A binder at this site on a bacterial antibiotic biosynthesis monooxygenase faced a mixed surface. Nonpolar side chains lay among lysines, an arginine and exposed backbone groups, and covering such a surface means displacing water from polar atoms that then need new partners. The structures and binding outcomes described here all came from computation, and none was measured.

The target sequence was: MSITRINEFHAKDGRADDLRKFLTSVIPAIESSAGCQSCQLLQSLDDPTRLVVVETWESVEAHQTAVKSIPPNNFAEIMKMLAETPKSAYFRSCDGK

The starting design, a 90-residue minibinder, was: MSKMARALVEIAKWLLENRGKKSFEELLEIIADNLRKVVNGEEPSEDFKKAFEGLSREDAKILLMAIDYYAQQVPKDYFYEVAKKLVENQ

The binder made most of its contacts through its fourth helix. Each step modified the baseline, meaning the best design so far.

The first step was Ala66Phe/Tyr69Phe, both in helix 4. Ala66 had rested on target Ala76, while Tyr69 had hydrogen-bonded to target Asn7 and lain against Phe75, Met79 and Pro86. The pair brought a predicted gain and became the baseline. Phe66 reached target Pro72 and Phe75 as well as Ala76, and Phe69 kept the nonpolar contacts without the hydrogen bond. Broader hydrophobic coverage probably helped, though neither substitution could be credited alone.

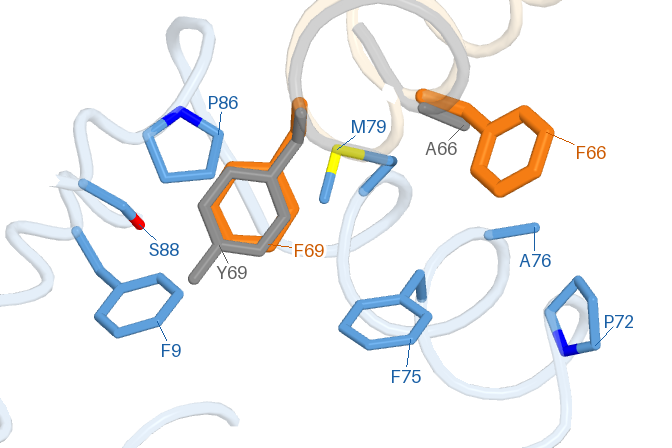
Ala66Phe/Tyr69Phe is shown near target Pro72, Phe75 and Met79, with old side chains gray, new ones orange and target residues blue. In every panel, a dashed line is a polar contact in that particular model; some don't hold up in repeat predictions, and the text doesn't count them.

Next, Asp68Leu replaced a helix 4 residue that only grazed target Thr85. It was superior by the score and was carried forward. Leucine made equally marginal contact, so the contacts did not explain the gain, although removing a charge at the rim may have lowered the cost of shedding water.

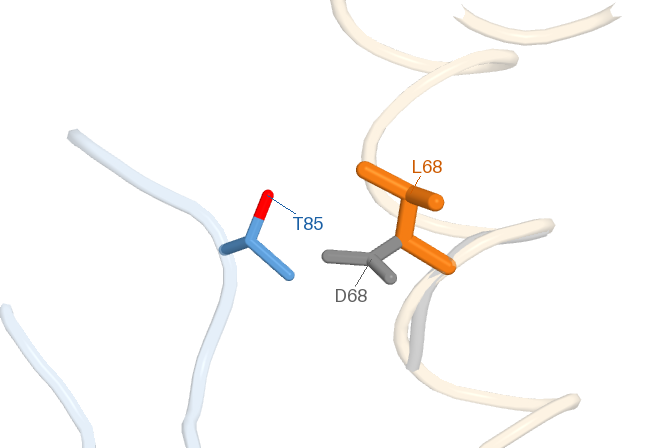
Asp68Leu is shown beside target Thr85.

Phe66Tyr/Gln72Asp altered the ring lying on target Pro72, Phe75 and Ala76, along with a helix 4 glutamine. Gln72 had hydrogen-bonded to the backbone of target Pro86 and Ser88 and, through its own backbone, to Arg5. A large predicted loss followed. Tyr66 lost target Pro72, and Asp72 traded those hydrogen bonds for a salt bridge with Arg5. That may have been a poor exchange, or the added hydroxyl may have suited its nonpolar surroundings badly.

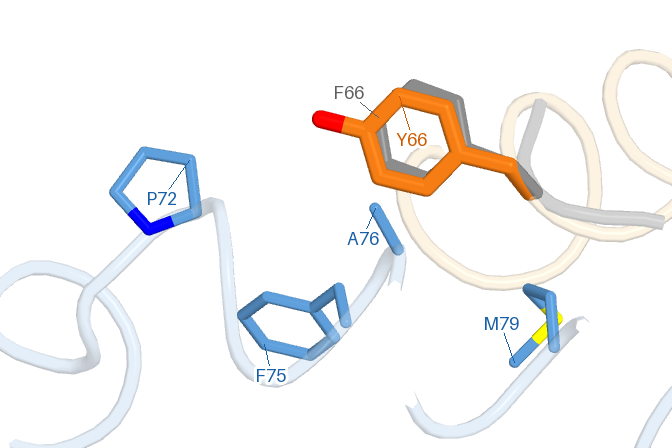
Phe66Tyr is shown with target Pro72, Phe75, Ala76 and Met79.

In Met65Asp/Pro75His, the helix 4 methionine had contacted target Met79, Glu84 and Thr85, and the proline, in the following loop, had met target Gln64 and Lys68. This step was predicted to weaken binding greatly. Asp65 hydrogen-bonded to target Thr85 but lost Glu84, and His75 found no lasting partner. Both a carboxylate near a glutamate and the loss of the loop contacts were plausible costs.

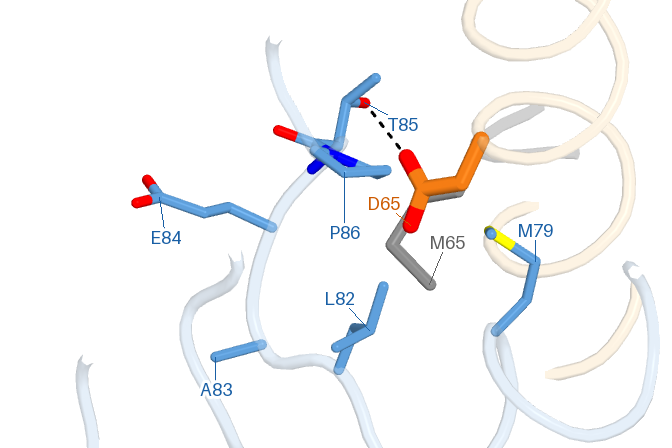
Met65Asp is shown with target Met79, Glu84 and Thr85.

Gln72Met/Gln73Asp replaced adjacent glutamines at the end of helix 4. Gln72 had bonded to target Arg5, Pro86 and Ser88, while Gln73 had bonded to target Arg5 and Ser88 and touched Phe75. The variant was far inferior by the score. It could not be placed reliably on the target, so its contacts were unknown, but the two amides may have helped to position the helix.

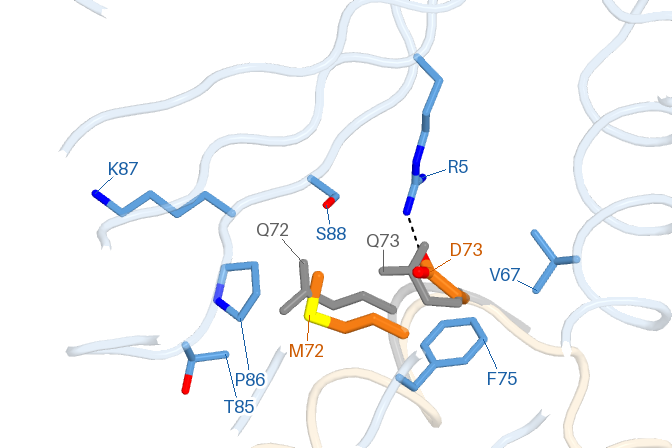
Gln72Met/Gln73Asp is shown with target Arg5, Phe75, Pro86 and Ser88.

Earlier in that helix, Glu58Asp/Ile62Trp changed residues that had brushed target Lys12 and leaned on target Lys80, respectively. The predicted loss was large. Asp58 had no steady contact, and Trp62 lay on target Ala76 and Met79. Binder Lys61 lost its hydrogen bond and Met65 lost two partners, although Phe66 and Phe69 gained contacts. The bulky indole may have shifted the helix.

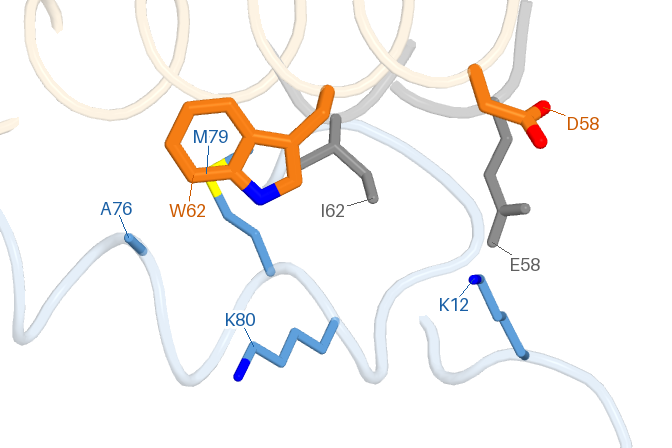
Glu58Asp/Ile62Trp is shown with target Lys12, Ala76, Met79 and Lys80.

Tyr78Glu, in helix 5, removed a ring that had rested on target Lys68 and hydrogen-bonded to its backbone. It was predicted to weaken binding. Glu78 still touched the lysine but formed neither that bond nor a salt bridge. A ring may have covered the lysine's carbon chain better, and opposite charges alone did not guarantee pairing.

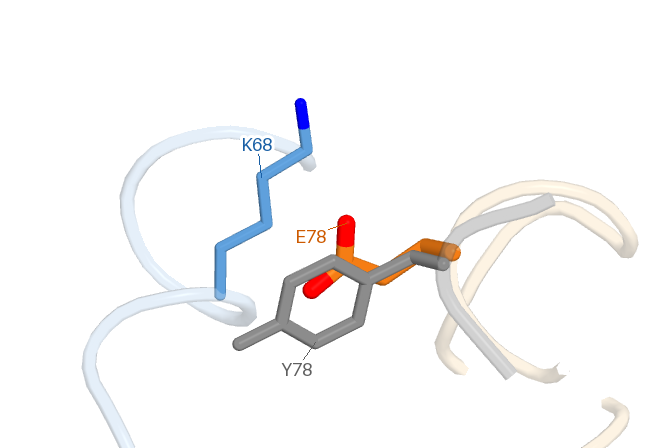
Tyr78Glu is shown beside target Lys68.

Met65Ser shortened the side chain spanning target Met79, Glu84 and Thr85. This single substitution produced a large predicted loss. Ser65 hydrogen-bonded to target Thr85 and still touched Met79, but no longer reached Glu84. As with aspartate, a new hydrogen bond apparently could not replace a long nonpolar side chain.

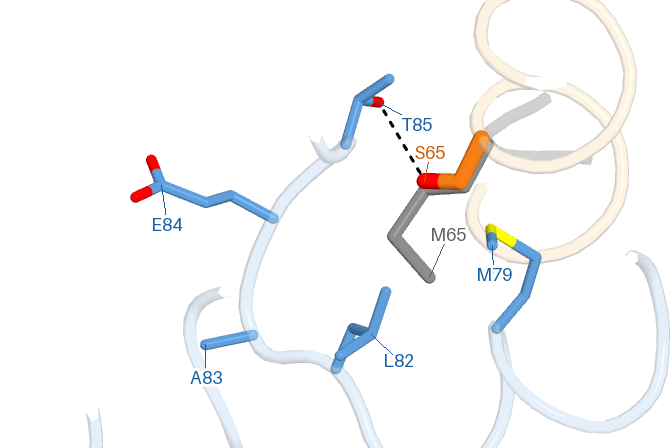
Met65Ser is shown with target Met79, Glu84 and Thr85.

Lys61Glu/Phe66Trp changed a helix 4 lysine bonded to the backbone of target Ala83, together with the ring on target Pro72, Phe75 and Ala76. The result was inferior by the score. Trp66 kept those partners and added target Met79 and a hydrogen bond to the Pro72 backbone, whereas Glu61 scarcely reached Ala83. Glutamate cannot donate to a backbone carbonyl, which may have mattered, though tryptophan's bulk could also have contributed.

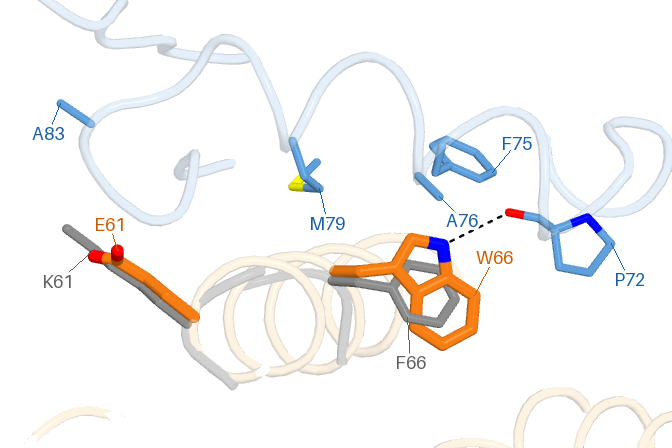
Lys61Glu/Phe66Trp is shown with target Pro72, Phe75, Met79 and Ala83.

Phe66Leu/Tyr78His replaced that same phenylalanine and the tyrosine bonded to target Lys68. It was predicted to strengthen binding and became the baseline. Leu66 kept target Phe75 and Ala76 and exchanged Pro72 for Met79. His78 stayed on target Lys68 without the hydrogen bond, so that bond appeared dispensable. Binder Gln73 and Val74 gained contact with target Val67 and Lys68, respectively, while Phe69 lost a contact with target Phe9. The smaller side chains perhaps let the binder settle more comfortably.

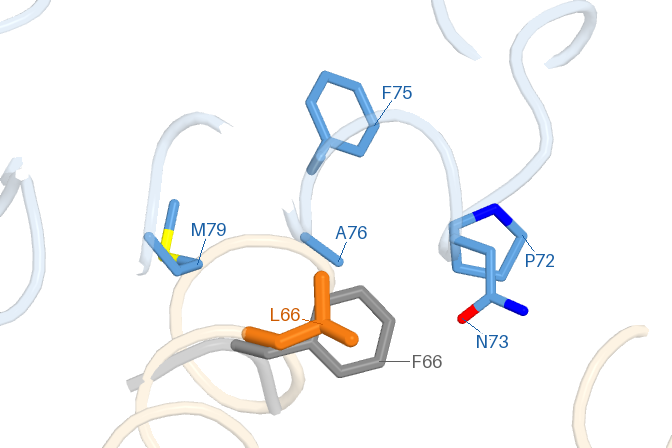
Phe66Leu is shown with target Pro72, Phe75, Ala76 and Met79.

Glu58Thr removed a carboxylate that, in this baseline, formed a salt bridge with target Lys12. The outcome was a predicted loss. Thr58 made no persistent contact, like the earlier aspartate, suggesting that the position needed both charge and reach.

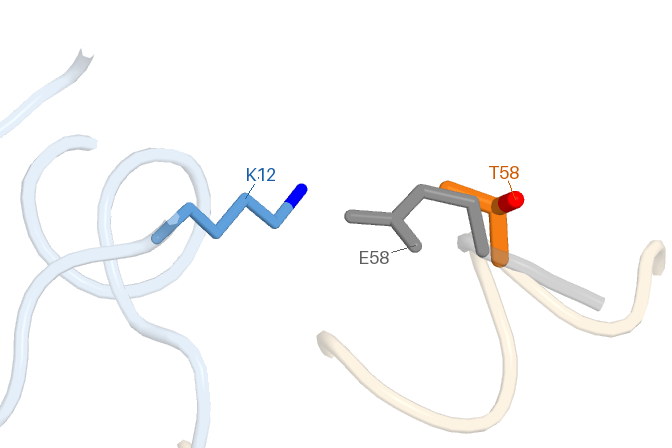
Glu58Thr is shown beside target Lys12.

In Tyr70Asn/Gln73His, the helix 4 tyrosine had covered target Pro72 and Phe75, and the glutamine had bonded to target Arg5 and Ser88 while touching Val67. Binding was predicted to weaken sharply. No trustworthy bound arrangement emerged, leaving the cause uncertain. Both steps that changed Gln73 ended this way, though neither isolated it.

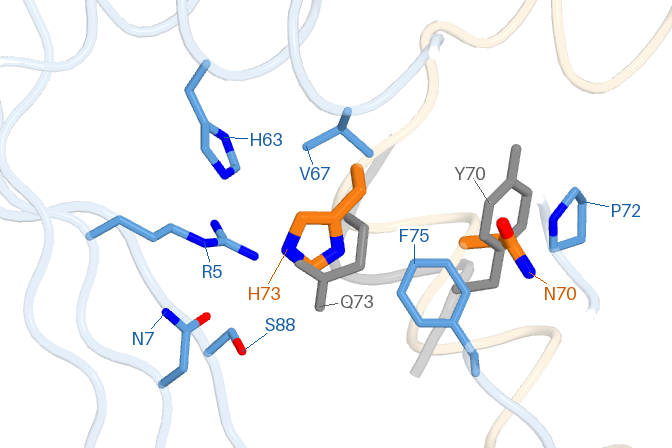
Tyr70Asn/Gln73His is shown with target Arg5, Val67, Pro72, Phe75 and Ser88.

Phe69Tyr/Lys76Glu restored the hydroxyl on the ring facing target Phe75, Met79 and Pro86, and reversed a helix 5 charge that had no steady target partner. The design was far inferior by the score. Tyr69 kept the ring's contacts without regaining its bond to target Asn7, Glu76 remained unengaged, and binder Val74 lost target Lys68. An unpaired hydroxyl in nonpolar surroundings was one possible cause.

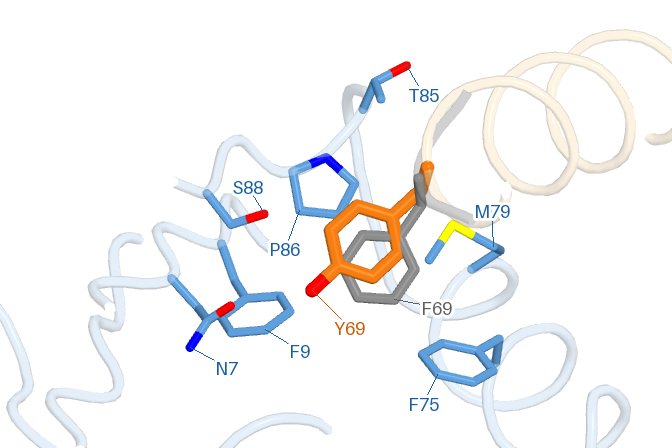
Phe69Tyr is shown with target Asn7, Phe75, Met79 and Pro86.

Leu35Asn/His78Gln changed a helix 2 leucine that skimmed target Thr85 and the histidine on target Lys68. It gave a predicted loss. Both new residues kept those contacts, but binder Gln73 lost target Val67, and binder Val74 and Pro75 lost Lys68. Either removing the ring or disturbing the binder's own packing could have loosened the loop.

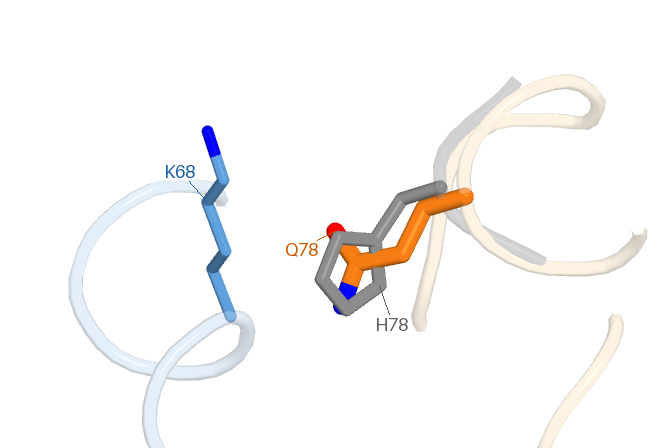
His78Gln is shown beside target Lys68.

Leu8Ala/Phe69Tyr trimmed a helix 1 leucine in glancing contact with target Asn73 and again altered the ring on target Phe75, Met79 and Pro86. A large predicted loss resulted. Ala8 had no stable contact, and Tyr69 kept the ring's partners with no hydrogen bond to the target. Two large losses with different companion substitutions cast suspicion on the hydroxyl without proving it responsible.

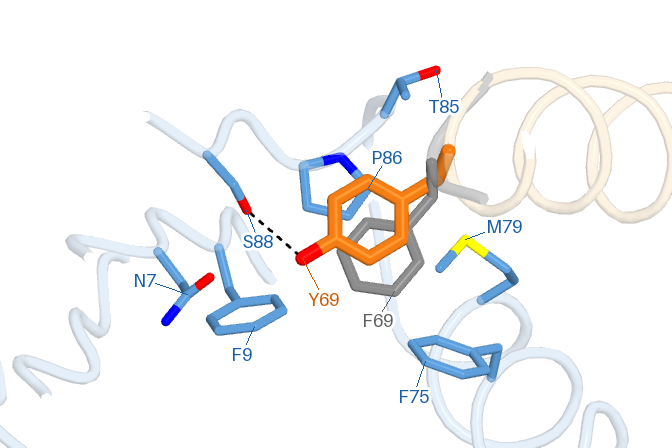
Phe69Tyr is shown among target Phe9, Phe75, Met79 and Pro86.

Met65Tyr/His78Trp enlarged the methionine on target Met79, Glu84 and Thr85 and the histidine on target Lys68. The pair was inferior by the score. Both kept their partners, and Tyr65 added target Leu82 and a bond to the Ala83 backbone. However, binder Lys61 approached the like-charged target Lys12, and binder Tyr70, Gln73 and Pro75 each lost a contact. The extra bulk seemed to win local contacts at the expense of the wider fit.

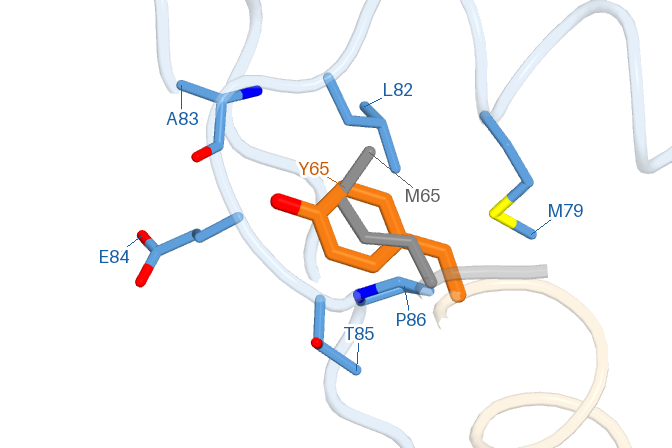
Met65Tyr is shown with target Met79, Leu82, Ala83, Glu84 and Thr85.

The best design overall carried Ala66Leu/Asp68Leu/Tyr69Phe/Tyr78His. It was far superior to the start by the score, and its interface was modelled with confidence.

Its sequence was: MSKMARALVEIAKWLLENRGKKSFEELLEIIADNLRKVVNGEEPSEDFKKAFEGLSREDAKILLMLILFYAQQVPKDHFYEVAKKLVENQ

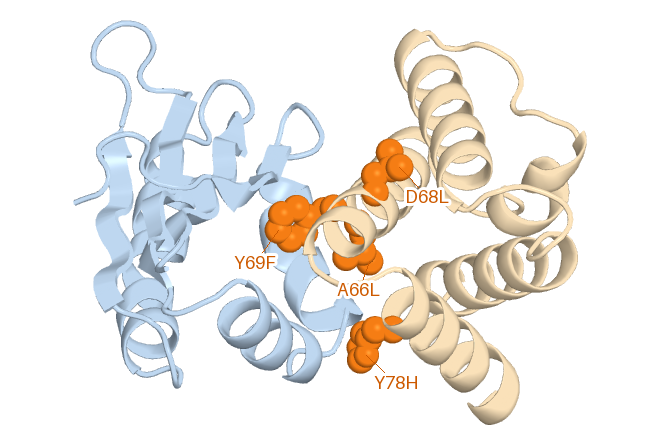
The final complex is shown with the target pale blue, the binder pale orange and the side chains that differ from the start as orange spheres.

For this target, the predictions favored a nonpolar center, with binder Met65, Leu66 and Phe69 around target Met79, flanked by binder Ile62 and Tyr70, and with leucine over aspartate at position 68. Around it they favored retaining polar partners of sufficient reach: Glu58 for target Lys12, Lys61 for the target Ala83 backbone, and Gln72 and Gln73 for target Arg5 and Ser88. Binder Pro75 and a modest ring at 78 suited target Lys68. The evidence was most direct at positions 58, 65, 68 and 78, where single substitutions were tried. The predictions disfavored short polar residues at 65, shorter ones at 58 and glutamate at 78, and, less certainly, hydroxyl-bearing rings at 66 or 69, bulky rings at 62 or 65, and replacement of either glutamine.